The target is an S-adenosyl-L-methionine-dependent methyltransferase from Mycobacteriales, or possibly one domain of it.

Target sequence: MTAAVPDSTAVRVALWRALHVQLDPPPHVLDDEIGLKLADPADGWRERGDMDPVGTSRFRASIVVRSRFVEDLLIEQAGRVDQYVLLGAGLETFPQRRPDIAARYRVFEVDEPATQEWKRRRLVEAGYGLPDWLRSVPVDFETDSWWERSAAAGFDATEPAVVASLGVSMYLTDAANRETLSQLARLAPGSTVVMTFFLPFELLDEQARTGHRFSSKGAAAEGTPFISFYSPAEMVEMARAAGFADVRHVSADELNSRYFADRADGLHTTNGEELLVATT

The starting design is a 94-residue minibinder: GELERKAEEVFELAREKFEESLEWYDENKREEVSKMSDEEKEKALDVLFNKFLDVFFEALEEYDDVGFSEEHYWDLFAEASKLFRKFREKILER

The predicted pose of the binder on its target:
């Protein structure tokens, strides 16, 4: 067996979070350079085309704000909810950045085996360790039930949970997204789901279109094209049809008002990726 | 080899299209844009850049079978971003 390597997108996203800290003026939306340590990229990684300091600013904003939104939710929910499931965990680092909050949860990180093997090894090598409340749930999304695999790792579906799905839905079919929402709607009452989604090209503001064009070509070239896009109205309707008690769209405007207000540098997210928040 | 040569062709295509867009702007829009506020100029830049990208990506379709990697598309993104910054600087000077 060859050594595991992390998903290239998970690495890119982790490096973008680090670049936000290194390149964007304070205050930082998210202070995360741990993903860079976990990714352990080759020297010269800042010279990569996907690391262009100016061209990637809105990608960085989108990536940090979606993680920050979930982190704020977890801080708010700690003590009332004690389970957190991250679908498509990649190289996300909330447990390492906020162990004071994360340790109040049983944390279930769900992702493909290769990325999980790499992350576990890097967490040990970098000195963060593998605490007993942090559960790695490797899943082949093509053949496995993340629900059953998480349950085997100690997830209790009869207790409320926070579930986050960040940067996943655009890779799944419409049928798979609807099934995921249907499954999540059966979580115990008082559970909160945060899911990001891509808007269709026609609805993108001009600033989002540039990034969409190039990233779509890149994703397709890697064999993982973006295949699902939703208007906010469609996304809300899907969640309501799945049976959630309360459903809310979090727009780029709302994220910008909350996390990017009054910046001298003009950093802001675009409507390329927005959030659904649904409660059971 | 052949993949790198095709990538160089695409980079040259992008540079050529940006230079054509800049020449068109100088001949057709310079006076109108010079009267705009900075905010109006930024909106015009975003629209202009996306019109360029429409034309560029249409032409890029003939390279669909070449087998460019994700890295090649991101390198192209970086090049396009650099060209756009030069274009933006030129417009905002005026």
């Amino acid at each position: 067996m060859t050594a595991a390597v992390p998903d290239s997108t998970a690495v890119r996203v982790a490096l973008w979070r680090a670049l936000h800290v290194q390149l964007d003026p304070p205050p930082h939306v998210l202070d995360d350079e741990i993903g860079l340590k976990l990714a352990d990229p080759a020297d010269g990684w800042r010279e990569r085309g996907d690391m262009d300091p100016v061209g990637t600013s809105r990608f960085r904003a989108s990536i940090v704000v979606r993680s920050r939104f979930v982190e704020d939710l977890l801080i708010e929910q700690a003590g009332r909810v004690d389970q957190y499931v991250l679908l498509g965990a990649g190289l996300e680092t909330f447990p390492q950045r906020r162990p004071d909050i994360a340790a109040r949860y049983r944390v279930f990180e769900v992702d493909e085996p290769a990325t999980q093997e790499w992350k576990r090894r890097r967490l040990v090598e970098a000195g963060y360790g593998l605490p007993d409340w942090l559960r790695s749930v490797p899943v082949d999304f093509e053949t496995d039930s993340w629900w059953e695999r998480s349950a085997a790792a100690g997830f209790d579906a009869t207790e409320p949970a926070v579930v986050a799905s960040l940067g996943v839905s655009m890779y799944l079919t419409d049928a798979a997204n609807r099934e995921t929402l249907s499954q999540l709607a059966r979580l115990a009452p008082g559970s909160t789901v945060v899911m990001t989604f891509f808007l269709p090209f026609e609805l993108l503001d001009e600033q989002a279109r540039t990034g969409h064009r190039f990233s779509s070509k890149g994703a397709a070239a890697e064999g993982t094209p973006f295949i699902s896009f939703y208007s906010p109205a469609e996304m809300v309707e899907m969640a309501r049809a799945a049976g959630f008690a309360d459903v809310r769209h979090v727009s780029a405007d709302e994220l910008n008002s909350r996390y990017f207000a009054d910046r001298a540098d003009g950093l802001h997210t675009t409507n390329g990726e927005e959030l659904l928040v649904a409660t059971t | 080899g052949e993949l790198e040569r095709k990538a160089e062709e695409v980079f040259e295509l992008a540079r050529e299209k940006f230079e054509e867009s800049l020449e068109w702007y100088d001949e057709n829009k310079r006076e109108e844009v010079s009267k705009m506020s900075d905010e109006e100029k930024e909106k015009a830049l975003d629209v202009l850049f996306n019109k360029f990208l429409d034309v560029f990506f249409e032409a890029l379709e003939e390279y669909d079978d070449v087998g460019f990697s994700e890295e090649h598309y991101w390198d192209l993104f970086a090049e396009a971003s650099k060209l756009f910054r030069k274009f933006r600087e030129k417009i905002l000077e005026r």

The site centres on the target's helical stretch from E206 to E222, joined by R12, W16, T56, F59 and a loop around G49 to G55. The binder meets it mainly with its second and third helices. All structures and binding outcomes here come from computational prediction, and none is measured in an assay. Each trial changes the baseline, the best design so far.

## Trial 1: L53I and F77E

Does the binder gain or lose affinity with L53I and F77E? Neither: predicted affinity is about the same.

In helix 2, L53 lies against the target's T210, R213 and F214, whereas isoleucine reaches only T210. In helix 3, F77 covers the target's G55, T56, F59 and F214, and glutamate keeps only F214. The contacts do not explain why so much lost packing is tolerated.

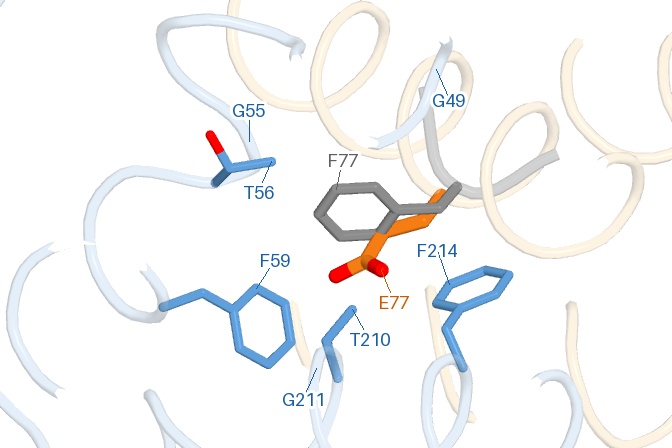
F77E beside the target's G55, T56, F59 and F214, with the old side chain gray, the new one orange and target residues blue. Each close-up shows one of several predicted models, with close polar atoms joined by dashes; the description keeps to bonds found in a majority of the models.

## Trial 2: E32F

How does the E32F variant compare with the baseline? It matches it closely in predicted affinity.

Position 32 is in helix 1, where neither side chain makes lasting contact with the target. The added ring presumably has nothing there to bind.

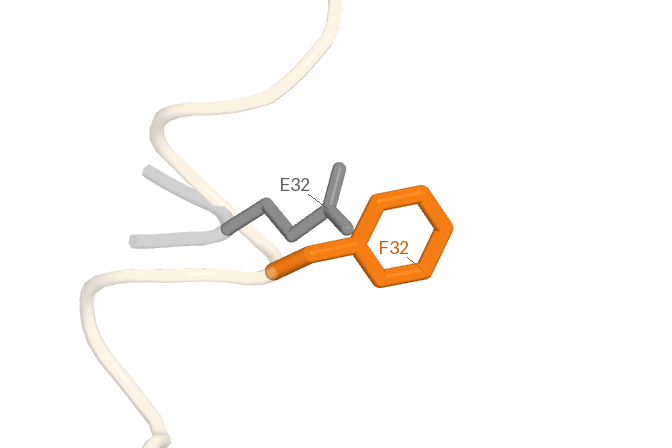
E32F, with no target residue near enough to draw.

## Trial 3: A78E

How would A78E change engagement with the target? It leaves predicted engagement essentially unchanged.

Like alanine, glutamate at this helix 3 position rests on the target's G49. It also brings a negative charge near the target's D52, with no evident net cost, perhaps because a long side chain can turn toward water.

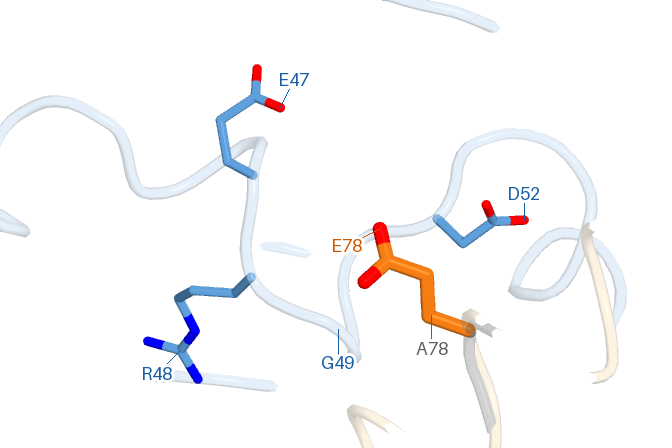
A78E near the target's E47, R48, G49 and D52.

## Trial 4: D54F

What is the predicted effect of D54F on binding? Negative.

D54 in helix 2 forms a salt bridge with the target's R213. Phenylalanine cannot pair with that charge and only grazes T210 and R213. The binder's N50 also loses its hydrogen bonds to the target's E206, so the cost may extend along the helix.

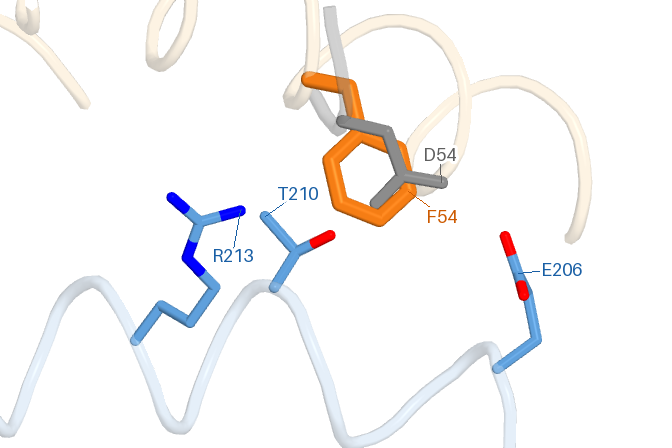
D54F with the target's E206, T210 and R213, the old binder overlaid on the new pose.

## Trial 5: N50D

Can N50D be regarded as beneficial? No, it is predicted to be detrimental.

The binder's N50, in helix 2, hydrogen-bonds to the side chain and backbone of the target's E206. Aspartate lacks the amide that donates such bonds and shares E206's charge. It pairs with the target's R58 instead, which apparently does not compensate.

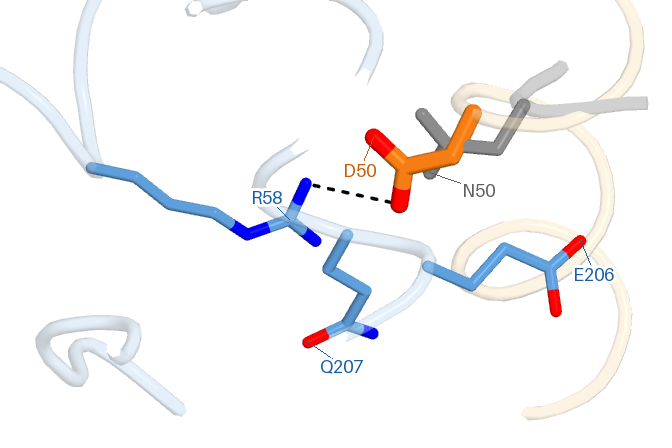
N50D with the target's R58, E206 and Q207, the old binder overlaid on the new pose.

## Trial 6: F77M and R85L

Do F77M and R85L together raise or lower affinity? They lower predicted affinity.

Methionine keeps most of F77's packing but misses the target's T56. Farther along helix 3, leucine keeps R85's contact with the target's V54 but gives up its salt bridge to D52. Either change could be responsible, although trial 1 tolerates a greater loss of packing at position 77.

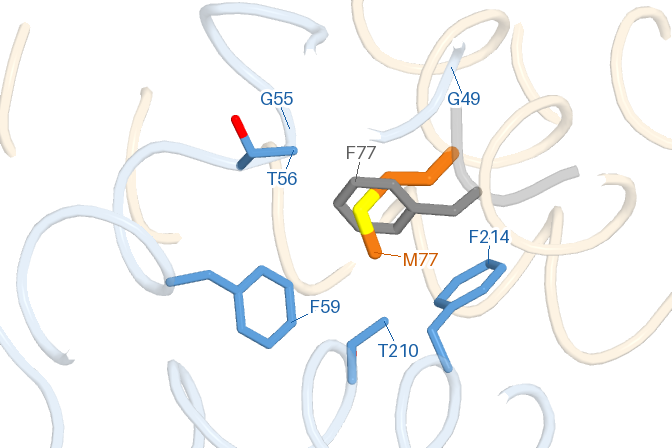
F77M among the target's G55, T56, F59 and F214.

## Trial 7: N50V

How does N50V measure up against the baseline? It falls short in predicted affinity.

Valine touches the target's E206 and Q207, but its side chain cannot hydrogen-bond. As with aspartate, the bonds to E206 disappear, suggesting that this polar spot suits a side chain able to donate them.

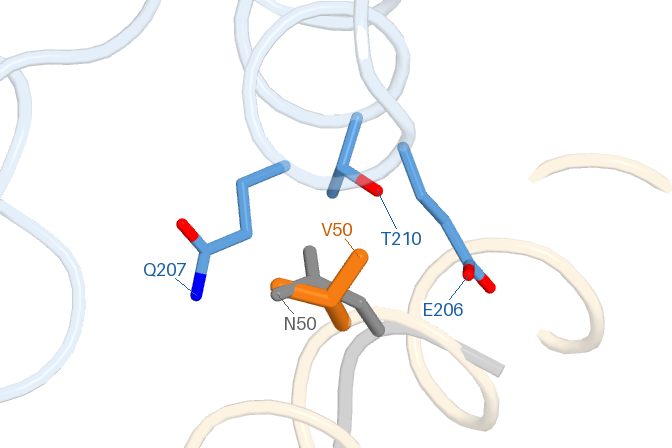
N50V with the target's E206, Q207 and T210, the old binder overlaid on the new pose.

## Trial 8: Y73L

What would Y73L do to engagement? It greatly weakens predicted engagement.

Y73 in helix 3 spreads across the target's K217, G218 and A221. Glycine and alanine leave a shallow surface on a helix, well suited to a flat ring. Leucine retains only K217, and the uncovered patch probably contributes to the drop.

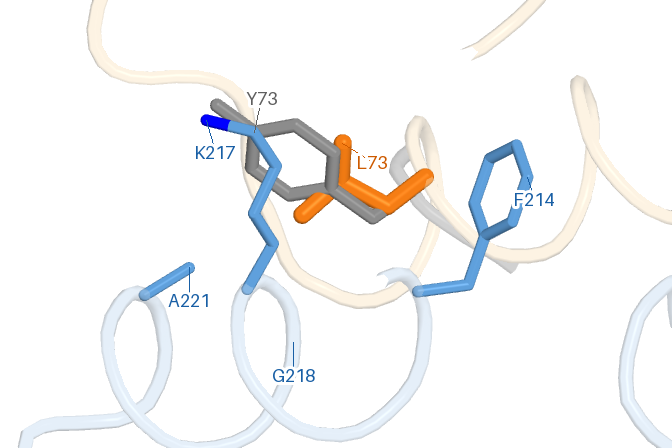
Y73L facing the target's F214, K217, G218 and A221.

## Trial 9: K86I

What is the predicted effect of K86I? Positive.

Neither lysine nor isoleucine at this helix 3 position holds a steady contact with the target, and N50 even loses a backbone hydrogen bond to the target's R213. The contacts do not account for the gain. K86I is carried forward into the baseline.

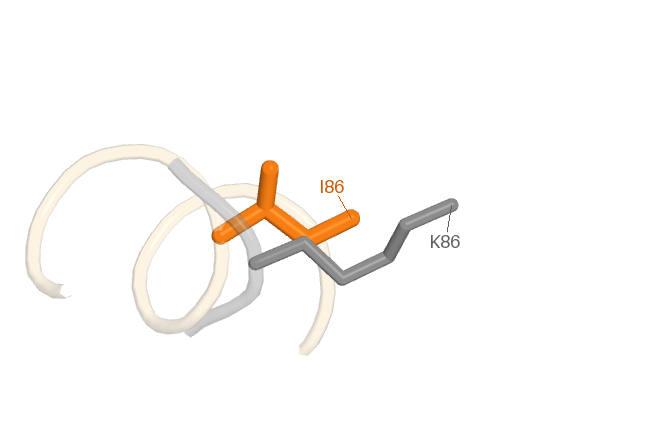
K86I, with no target residue close enough to show.

## Trial 10: E70S and Y73V

Is combining E70S with Y73V beneficial? No, it is predicted to harm binding.

In helix 3, serine trades E70's salt bridge with the target's R12 for hydrogen bonds to E222 and the G218 backbone. Valine touches the target's F214, K217 and G218 but misses A221. Losing the ring is a plausible cause given trial 8, though the changes are not separated here.

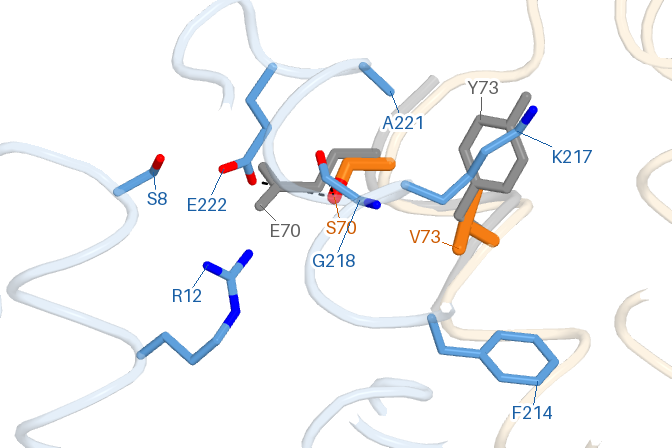
E70S and Y73V with the target's R12, K217, G218, A221 and E222.

## Trial 11: N50R and F57S

Is affinity gained or lost with N50R and F57S? Predicted affinity falls sharply.

Arginine leans on the target's Q207 and drops the hydrogen bonds to E206. In helix 2, F57 packs against the target's F214 and the long side chains of R213 and K217, while serine reaches only R213. The binder's L76 also loses F214. Opening this hydrophobic cluster could be costly, but the arginine may share the blame.

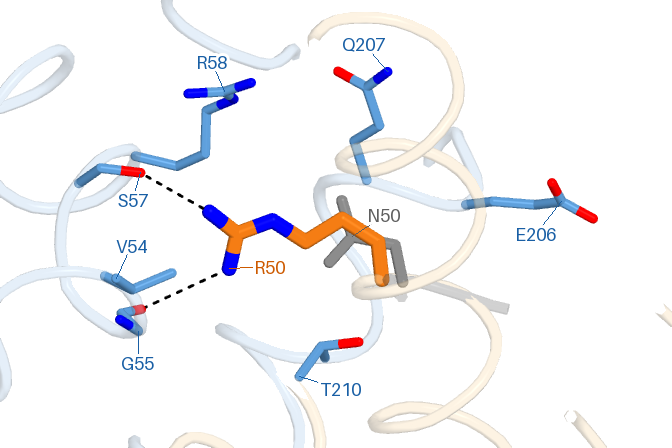
N50R with the target's R58, E206, Q207 and T210, the old binder overlaid on the new pose.

## Trial 12: F49L and N50K

How does a variant with F49L and N50K compare with the baseline? The two are about level in predicted affinity.

F49 in helix 2 only brushes the target's T210, so little is lost when leucine makes no lasting contact. Lysine rests against the target's E206 without asparagine's hydrogen bonds, so those bonds are not indispensable. Its positive charge may suit the acidic neighbour, although the arginine variant shows no such tolerance alongside F57S.

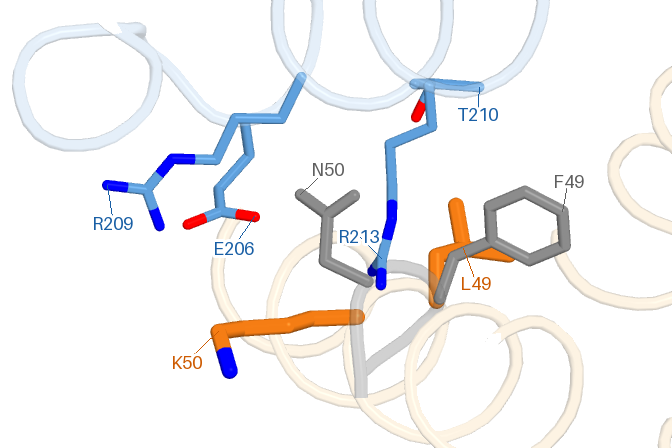
N50K and F49L with the target's E206, R209, T210 and R213.

## Trial 13: Y73N

How would Y73N alter engagement? It is predicted to weaken it severely.

Asparagine, like leucine, keeps the target's K217 and loses G218 and A221. A polar and a nonpolar replacement fare similarly, which points to the ring's size and shape as what matters.

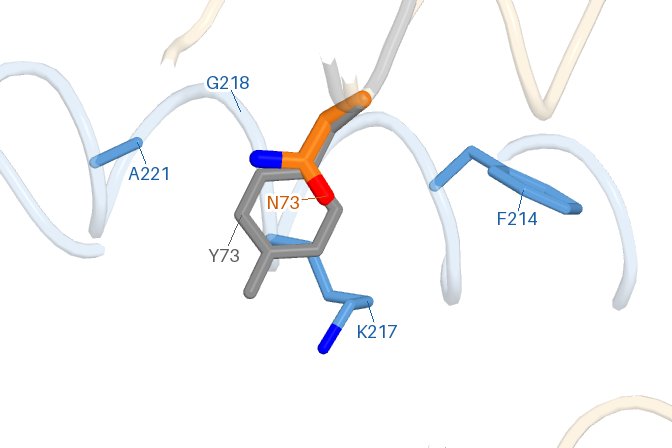
Y73N opposite the target's F214, K217, G218 and A221.

## Trial 14: D64N and L76Q

What effect are D64N and L76Q predicted to have on binding? A strongly negative one.

D64, in the loop between helices 2 and 3, forms a salt bridge with the target's K217, and neutral asparagine loses contact. In helix 3, L76 packs against the target's F214, which polar glutamine scarcely reaches. A charge pair and a hydrophobic contact go together, so their shares are unknown.

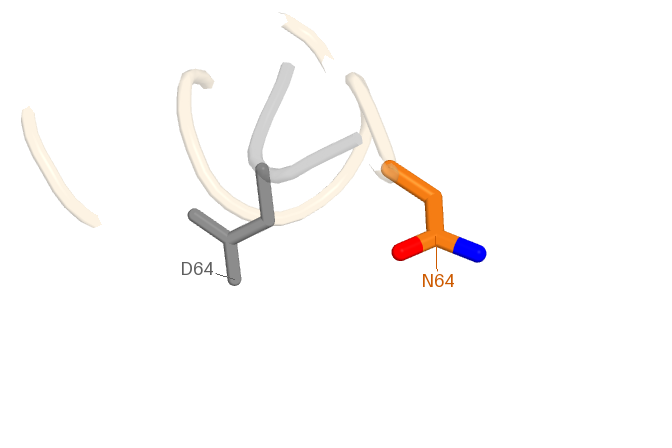
D64N, with the old binder overlaid on the new pose and no target residue near enough to draw.

## Trial 15: D54N and D64L

Do D54N and D64L count as beneficial? No, together they reduce predicted binding.

Asparagine keeps a hydrogen bond to the target's R213 but not the salt bridge, and leucine only skims K217. Every variant lacking either aspartate fares worse, suggesting that this basic stretch favors acidic partners.

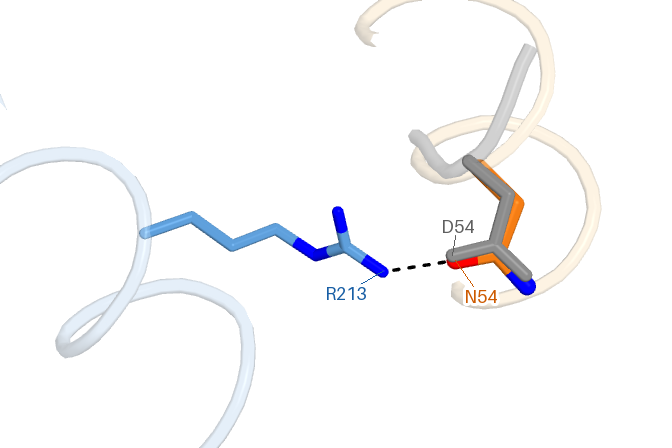
D54N beside the target's R213.

## Trial 16: R30K and R85K

Does the binder gain or lose affinity with R30K and R85K? It gains predicted affinity.

Position 30, in helix 1, has no steady target contact before or after. K85 still touches the target's V54 but lacks arginine's salt bridge to D52, so that bridge appears dispensable. No new contact explains the gain, and neither change can be credited alone. Both join the baseline.

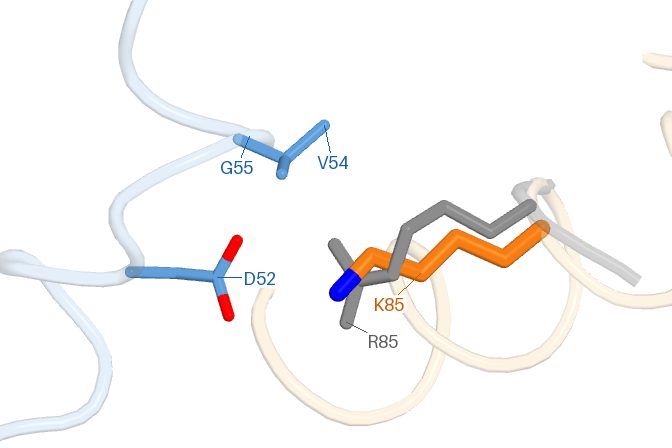
R85K near the target's D52, V54 and G55.

## Trial 17: E70G

How does E70G compare with the baseline? Its predicted affinity is much the same.

Glycine gives up the salt bridge to the target's R12 and most of the packing against G218 and E222. It also removes a negative charge close to E222, so lost attraction and relieved repulsion may cancel. The baseline keeps E70.

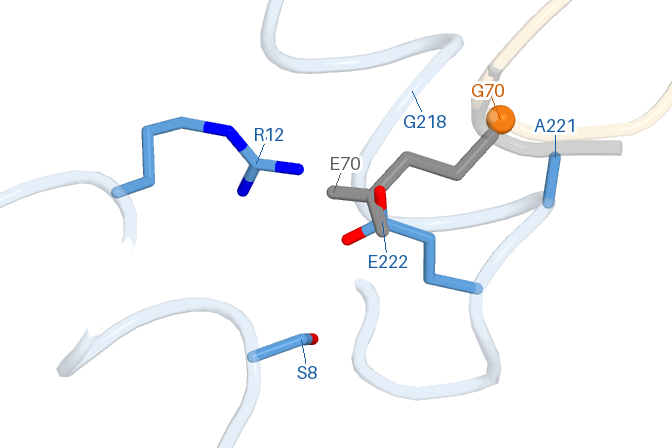
E70G with the target's R12, G218, A221 and E222.

## What the target favors

The best design is the one from trial 16, carrying R30K, R85K and K86I: GELERKAEEVFELAREKFEESLEWYDENKKEEVSKMSDEEKEKALDVLFNKFLDVFFEALEEYDDVGFSEEHYWDLFAEASKLFKIFREKILER

Its predicted binding is far better than the starting design's, and its interface is modelled with confidence, although no retained change adds a target contact of its own.

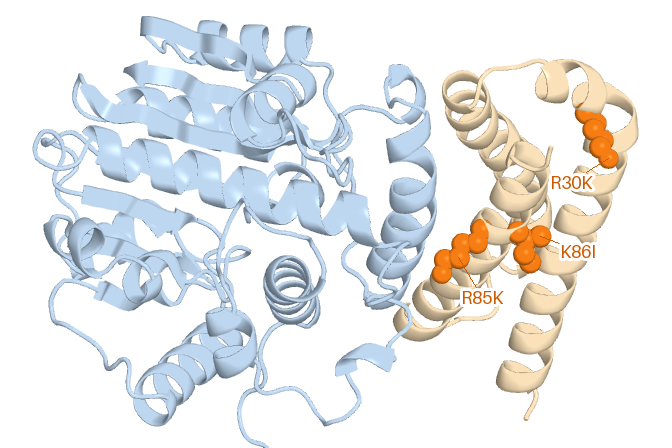
The final complex, with the target pale blue, the binder pale orange and side chains that differ from the start as orange spheres.

The predictions most clearly favor an aromatic ring at binder position 73, lying over the target's K217, G218 and A221. They also favor acidic D54 opposite the target's R213, and asparagine at 50 facing E206, with lysine tolerated there alongside F49L. Paired changes suggest keeping D64 opposite the target's K217, and hydrophobic F57 and L76 against its F214. The binder's W74 touches the target's R12, W16 and F59, but no trial tests it.

Binder positions 32, 70 and 78 accept the single changes tried, and the evidence at 77 is mixed. The predictions favor retaining K30, K85 and I86, for reasons the contacts leave open. They argue against shrinking Y73, placing aspartate or valine at 50, removing the charges that face R213 and K217, or putting polar residues into the cluster around F214.